Student: Which surface of the target, ribosomal RNA large subunit methyltransferase H, does this 84-residue minibinder cover?

The target sequence is: MMKITILTVGKLGRMVEAQLALDYASRATASGRALALGPVDILEVEARKPGKAAEAEVLRPHLEGAYVVACDEHGKAWKSRAFADHLARLRDDGNRRVVFLIGGADGLDPSILAAANETMAFGVQTWPHALARAMLAEQIYRAATILSGSPYHRD

The starting binder is: MYRLDIFLSRKGSMSWLKLRFYKDGERIYAKDLEAKNDYKRLKRIARRFYEKVKRKLKVVSIRVTRWKLNGRKFLVIEVKFKDR

Folding the sequences together gives this model.
Amino acid sequence: MMKITILTVGKLGRMVEAQLALDYASRATASGRALALGPVDILEVEARKPGKAAEAEVLRPHLEGAYVVACDEHGKAWKSRAFADHLARLRDDGNRRVVFLIGGADGLDPSILAAANETMAFGVQTWPHALARAMLAEQIYRAATILSGSPYHRD
Amino acid sequence: MYRLDIFLSRKGSMSWLKLRFYKDGERIYAKDLEAKNDYKRLKRIARRFYEKVKRKLKVVSIRVTRWKLNGRKFLVIEVKFKDR
């Protein structure tokens, strides 16, 4: 069983992107159950002060015991099938929890990037954080459908 | 506007160094090294790189963060520079 957490800086409230991310996380949880992937959840944190350093302080408590994937523009961009295979490998390696980090407007502090086990990107373009959260949740759902052979993903 | 990030870490006998150097937010240099039982060599490499940059650019600020995650100790140094 490998729990997946999308840990993100900032609260979106009732934004459309937040609802979309929650929907995909729910669908990923359902689709992943037979695969020992999930549950998939979204955890929002908020710093009292602006800036990367303050955000890092509120992120740190959630990382102990997890395999950490930091979302960063200089990270690895994955094709969807390769991403699915990678999630399965992380599960098979015995990881009990994977945390995907999405930083605030200024990105992730160097101390968080240093501690991440790996970094990933959503291609070469810049995306708003709210949309990045939804895209990540969708890609985790897509990965579950790929691993289960569901017809959602097409090569 | 230049930034050098130095990431040093160790766990057990293993040690790691990551160097990241940015100009105006664009990463222009990256180096990753690991060593067994030789954290000192990695520190020396990081220091030499810092000194090389310092000769050409003026240090504006240095921020040092130490912390531990999953048994791995991190020393993270962020240095900002400007043209001399």
């Amino acid at each position: 069983m490998m729990k997946i957490t999308i840990l993100t800086v900032g609260k979106l409230g009732r934004m459309v992107e937040a609802q979309l991310a929650l929907d995909y996380a729910s669908r990923a949880t359902a689709s992943g159950r037979a695969l020992a992937l999930g549950p998939v959840d979204i955890l929002e944190v908020e710093a009292r002060k602006p800036g990367k350093a303050a955000e890092a302080e509120v992120l740190r408590p959630h990382l102990e015991g997890a395999y950490v994937v930091a979302c960063d523009e200089h990270g690895k961009a994955w094709k969807s099938r390769a991403f699915a295979d990678h999630l399965a490998r992380l599960r098979d390696d015995g990881n009990r929890r994977v945390v995907f980090l999405i930083g605030g407007a200024d990105g992730l502090d160097p101390s968080i990037l240093a501690a991440a086990n790996e970094t990933m990107a959503f291609g070469v373009q810049t995306w708003p954080h709210a949309l990045a959260r939804a895209m990540l949740a969708e890609q985790i759902y897509r990965a579950a459908t790929i691993l289960s052979g569901s017809p959602y993903h097409r090569d | 506007m230049y930034r050098l990030d130095i990431f040093l870490s160790r766990k057990g006998s293993m040690s790691w160094l990551k160097l990241r150097f940015y100009k105006d937010g664009e990463r222009i240099y990256a180096k990753d090294l690991e060593a067994k039982n030789d954290y000192k060599r990695l520190k020396r490499i990081a220091r030499r790189f810092y000194e090389k940059v310092k000769r050409k650019l003026k240090v504006v600020s240095i921020r040092v963060t130490r912390w531990k995650l999953n048994g791995r100790k991190f020393l993270v140094i962020e240095v900002k520079f400007k043209d001399r």

Tutor: The binder's strands lie across the target's D109 and the helix running from P110 to A115. They also reach target R60, L63 and the loop beginning at E64, as well as H74 in another loop. The structures and outcomes we discuss are all computed, so experimental measurements might tell a different story.

Student: What does the binder substitution S13G do?

Tutor: It is predicted to be neutral. Position 13 sits in a binder loop, where neither serine nor glycine makes a lasting contact with the target, which may be why removing the side chain matters little. The parent sequence, meaning the best design so far and the basis for each comparison, stays as it is.

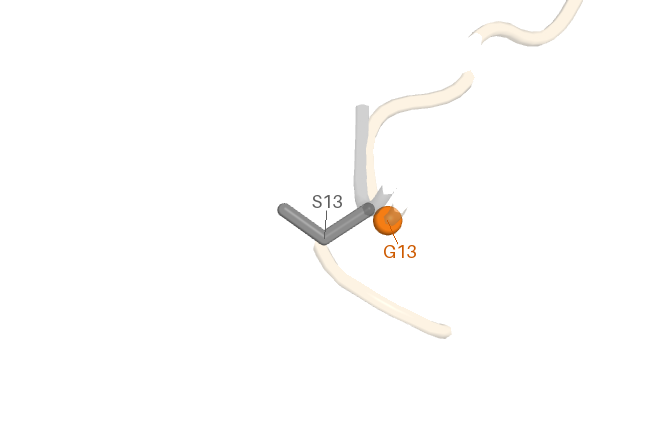
Binder substitution S13G has no target residue near enough to draw; close-ups show the old side chain in gray, the new one in orange and any target residues in blue. Only one of the repeated predictions is pictured each time, with dashes for its possible hydrogen bonds; the text goes by what most predictions agree on, which may be fewer bonds.

Student: How about F7Y, on the binder's first strand?

Tutor: That gives a large predicted gain. Phenylalanine rests against target P110 and A114, and tyrosine keeps both contacts while also reaching L113. The hydroxyl lengthens the side chain without sacrificing the ring, so it probably fits this part of the helix more fully. F7Y joins the parent sequence.

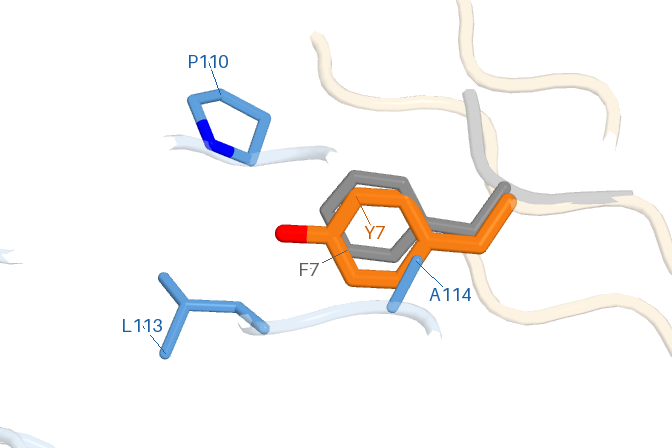
Binder substitution F7Y is shown with target P110, L113 and A114.

Student: What happens with V76T, on strand 5?

Tutor: This mutant is predicted to bind much more weakly. Threonine touches target P110 and S111 just as valine does, but binder Y7 loses target L113, and binder E78 loses target P110. The two side chains are similar in shape, which suggests that trading a methyl for a hydroxyl is costly in a spot covered by the target. Valine stays.

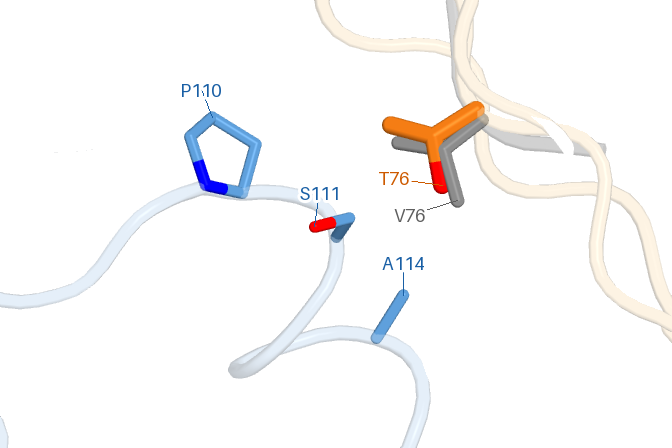
Binder substitution V76T appears beside target P110, S111 and A114.

Student: And R27N, on strand 3?

Tutor: The modelled interface deteriorates sharply. Arginine lies against target H74 and hydrogen bonds to its backbone, whereas asparagine has no consistent partner, presumably because it is too short to reach. The contact between binder Y7 and target L113 also disappears, and the substitution is dropped.

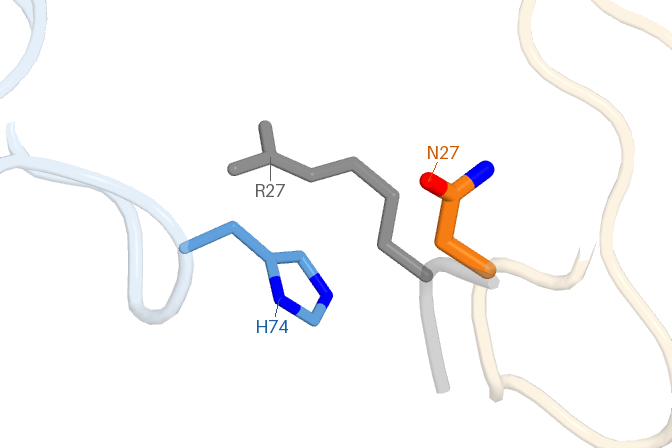
Binder substitution R27N is drawn with target H74.

Student: How does L69F, on strand 4, fare?

Tutor: It is strongly disfavored by the calculation. Phenylalanine retains leucine's contacts with target L63 and E64 and adds V68 and A115. However, binder W67 loses its contact with target I112 and its hydrogen bond to the S111 backbone, while the backbone of binder N70 no longer bonds to target E64. The ring seems to make room for itself at its neighbors' expense, so touching more residues need not mean a better fit. Leucine remains.

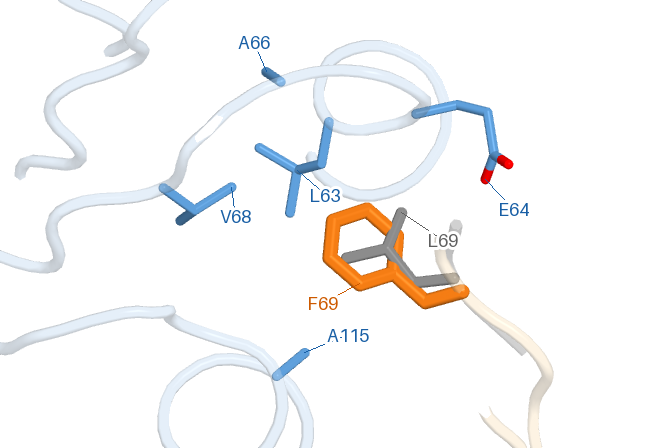
Binder substitution L69F is shown among target L63, E64, A66, V68 and A115.

Student: Back at position 27, what about R27M?

Tutor: The prediction is essentially unchanged. Methionine still leans on target H74, although the hydrogen bond to that residue's backbone is gone. I infer that a long, flexible side chain can serve here without arginine's charge or hydrogen bond. With no clear advantage to the mutant, the parent sequence keeps R27.

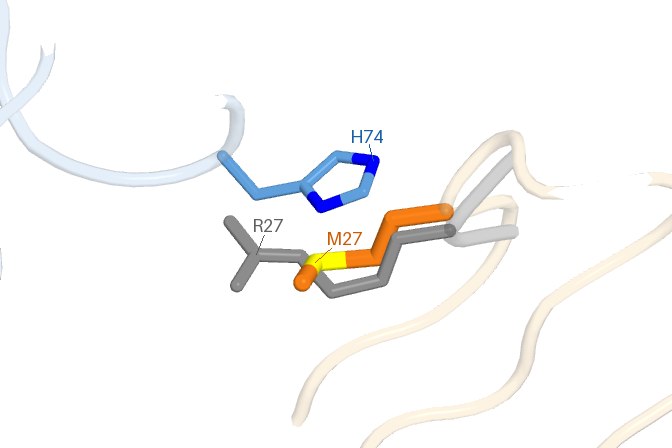
Binder substitution R27M appears next to target H74.

Student: What if R63E on strand 4 is combined with F74I on strand 5?

Tutor: Together they produce a large predicted loss, and neither is kept. Binder R63 forms a salt bridge with target D109, while glutamate, which shares the aspartate's negative charge, finds no stable contact. Binder F74 covers target A114 and A115, but isoleucine reaches only A115. Binder N70 gains a hydrogen bond to the target's L63 backbone, yet binder D5, Y22 and T65 come away from target P110, H74 and S111, respectively. This mutant cannot tell us how much each substitution costs.

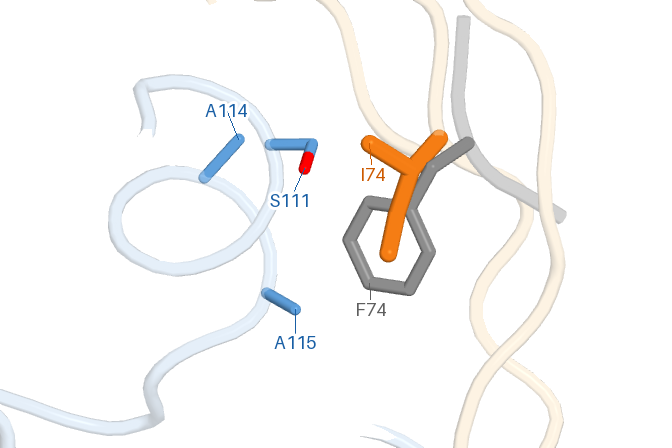
Binder substitution F74I is shown with target S111, A114 and A115.

Student: What does R63L do by itself?

Tutor: It is predicted to be highly deleterious. Leucine cannot form the salt bridge to target D109 and offers no steady contact in its place, and binder Y7 slips off target L113. Since only position 63 changes, this points more directly to the value of a positive charge facing that aspartate. Arginine is retained.

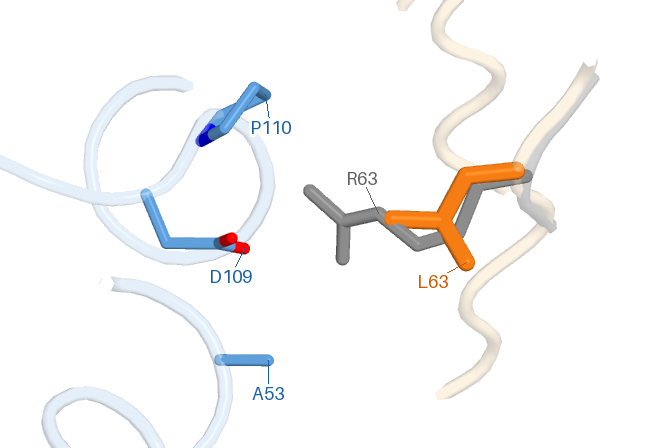
Binder substitution R63L is drawn with target A53, D109 and P110.

Student: And R27L?

Tutor: Much weaker binding is predicted, so R27 stays. Leucine touches target H74 without the backbone hydrogen bond, exactly as methionine does, so the contacts don't explain their different outcomes. One reading that fits asparagine, methionine and leucine alike is that this position prefers a long side chain to a shorter, branched one.

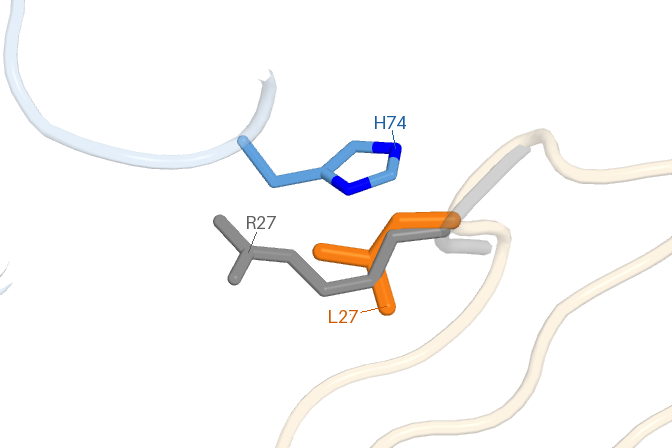
Binder substitution R27L is shown beside target H74.

Student: What comes of pairing F21L on strand 2 with A30S on strand 3?

Tutor: The pair is predicted to be beneficial, and both enter the parent sequence. Neither position has a persistent contact with the target before or after, so the contacts offer no explanation. An effect on the binder's own fold is possible, but we cannot assign the gain to either substitution alone.

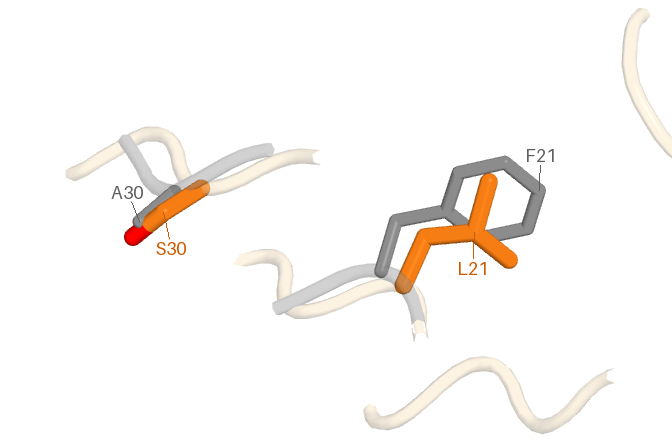
Binder substitutions F21L and A30S are shown, with no target residue close enough to include.

Student: How about W67F, on strand 4?

Tutor: This mutant is predicted to bind more tightly. Phenylalanine preserves tryptophan's contacts with target R60, S111 and A115, while giving up I112 and the hydrogen bond to the S111 backbone. Nearby, binder N70 settles against target E64 and loses its hydrogen bond to the A66 backbone. The smaller ring may sit more comfortably between the two target helices, though the contacts alone don't establish that. W67F is carried forward.

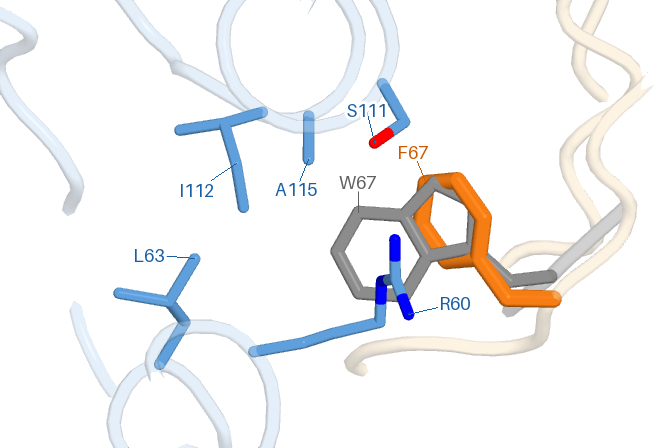
Binder substitution W67F appears among target R60, L63, S111, I112 and A115.

Student: What is the result for D5Q, on strand 1?

Tutor: The calculation disfavors it heavily. Both side chains touch target P110, but with glutamine, binder Y7 loses target L113, binder E78 loses target P110, and binder R27 no longer hydrogen bonds to the target's H74 backbone. The extra length or the missing charge may shift how the strands sit on the target. The parent sequence keeps D5.

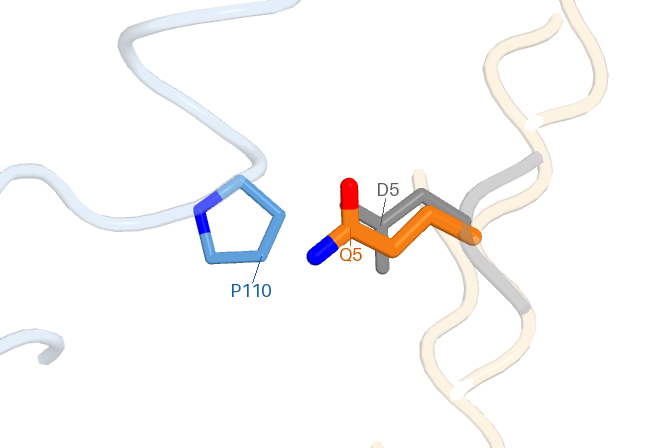
Binder substitution D5Q is drawn with target P110.

Student: Returning to strand 5, what does V76Y do?

Tutor: It brings a large predicted loss and is set aside. Tyrosine still meets target P110 and S111, and binder N70 regains its hydrogen bond to the target's A66 backbone. But binder Y7 parts from target L113, and target H74 loses both its contact with binder Y22 and its hydrogen bond with the backbone of binder G25. Taken with V76T, this suggests a site that needs a side chain both small and nonpolar.

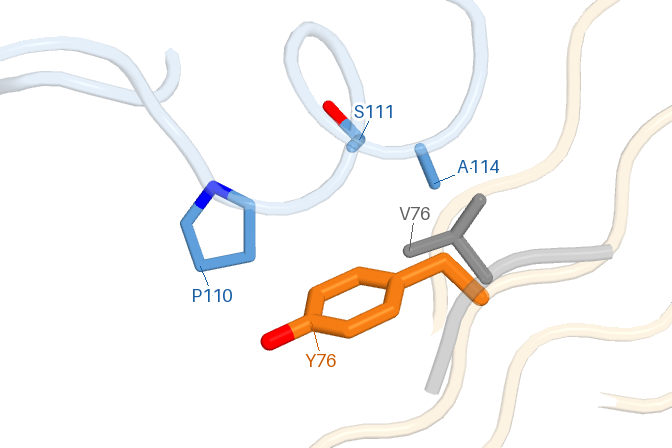
Binder substitution V76Y is shown with target P110, S111 and A114.

Student: And Y7L together with F74A?

Tutor: The modelled interface deteriorates greatly. Leucine at position 7 holds target P110 and A114 but misses L113, and alanine at 74 holds A114 but misses A115. New contacts do appear: binder S9 hydrogen bonds to the target's A114 backbone, binder R27 forms a salt bridge with target D72, and binder L69 reaches target A115. Meanwhile, target H74 loses its hydrogen bonds with binder G25 and R27 and its contact with Y22. Removing both rings probably leaves the helix poorly covered, though their separate effects are unknown. Neither substitution is kept.

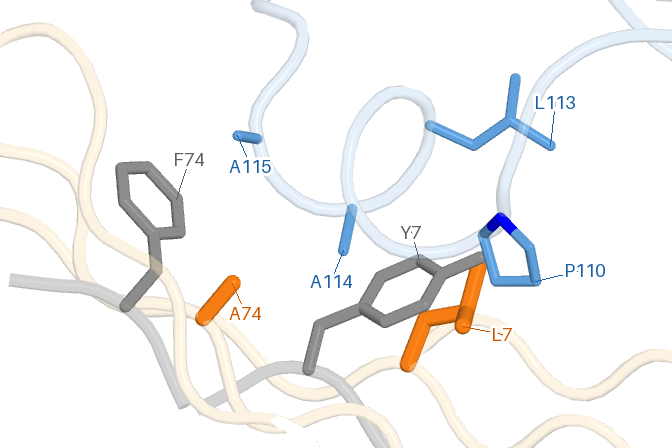
Binder substitutions Y7L and F74A appear with target P110, L113, A114 and A115.

Student: What about F67R with L69S, both on strand 4?

Tutor: That combination is predicted to be severely deleterious. In the parent sequence, which stays unchanged, F67 contacts target R60, S111 and A115, and L69 contacts target L63 and E64. The mutant cannot be placed reliably on the target, so its contacts are unknown. Arginine might be repelled by target R60, and serine offers little nonpolar surface, but either explanation is conjecture.

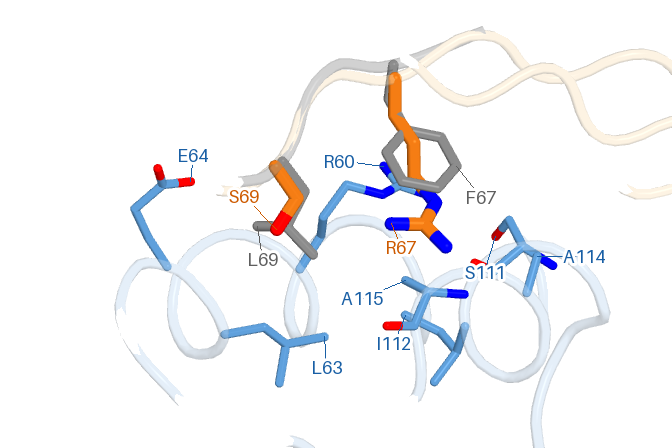
Binder substitutions F67R and L69S are laid onto the parent sequence's pose, beside target R60, L63, E64, S111, I112, A114 and A115.

Student: How does D5F turn out?

Tutor: It is expected to bind far more weakly. Phenylalanine touches target P110 as aspartate does, yet binder Y7 loses target L113, and binder R27 lets go of target H74 altogether. Glutamine and phenylalanine are both larger than aspartate and both uncharged, so size, charge or both could be responsible. D5 remains.

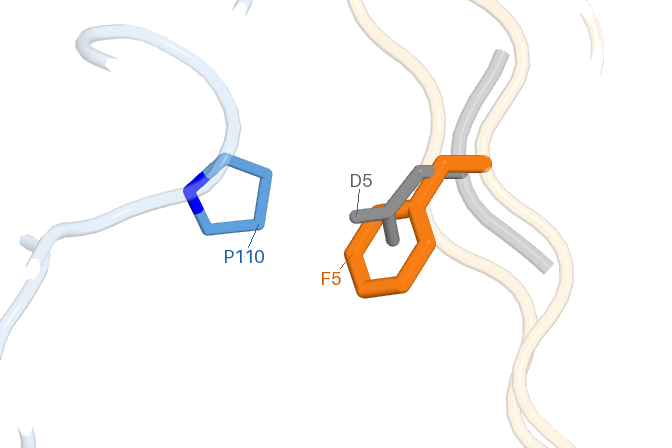
Binder substitution D5F is shown next to target P110.

Student: And L69Y?

Tutor: The predicted loss is large, and leucine stays. Leucine fits against target L63 and E64, whereas the tyrosine mutant has no trustworthy bound arrangement to inspect. Alongside L69F, the result suggests that an aromatic ring is too bulky here.

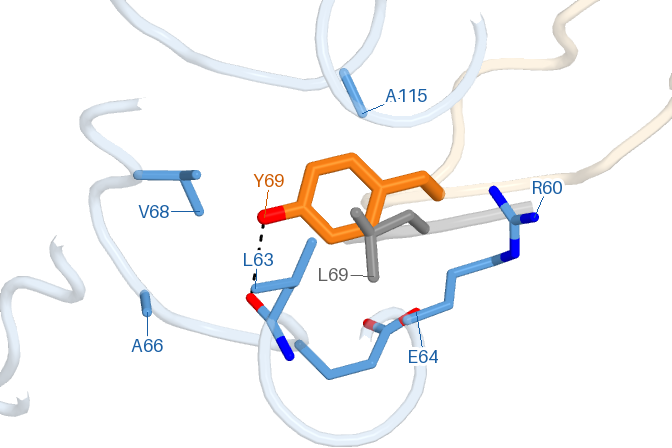
Binder substitution L69Y is drawn with target R60, L63, E64, A66, V68 and A115.

Student: Which design comes out best overall?

Tutor: The one carrying F7Y, F21L, A30S and W67F. It is strongly favored over the starting binder by the calculation, and its interface is predicted with confidence.

Its sequence is: MYRLDIYLSRKGSMSWLKLRLYKDGERIYSKDLEAKNDYKRLKRIARRFYEKVKRKLKVVSIRVTRFKLNGRKFLVIEVKFKDR

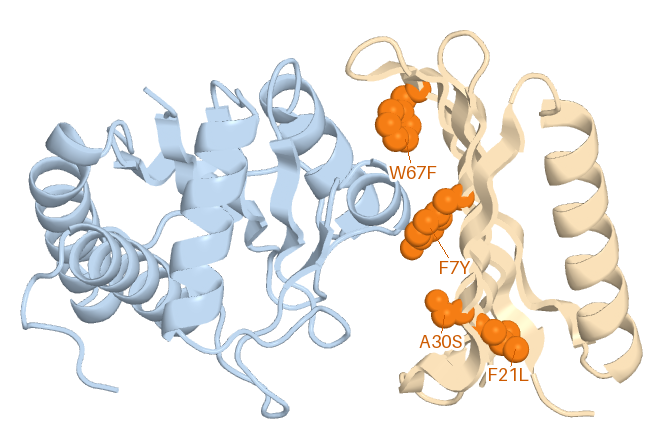
The whole final complex is shown with the target in pale blue, the binder in pale orange and the side chains that differ from the start as orange spheres.

Student: So what does this target want from a binder?

Tutor: The predictions favor closely fitted cover over the target helix from P110 to A115. On the binder, that means tyrosine at 7, phenylalanine in preference to tryptophan at 67, and a small, nonpolar valine at 76. Phenylalanine at 74 also covers this helix, though no single substitution isolates its contribution.

Around that core, they favor binder R63 to pair with target D109, a short, acidic residue at binder position 5 beside target P110, and a long arginine or methionine at binder position 27 to reach target H74. Binder L69 suits target L63 and E64, where neighboring binder N70 supplies hydrogen bonds. Away from the interface, binder L21 and S30 are favored as a pair.

The predictions argue against aromatic rings at binder position 69, polar or bulky replacements at 76, larger uncharged residues at 5, shorter branched ones at 27, and removing the positive charge at 63. Many of the disfavored mutants keep their local contacts while losing others farther away, so judge each substitution across the whole modelled interface.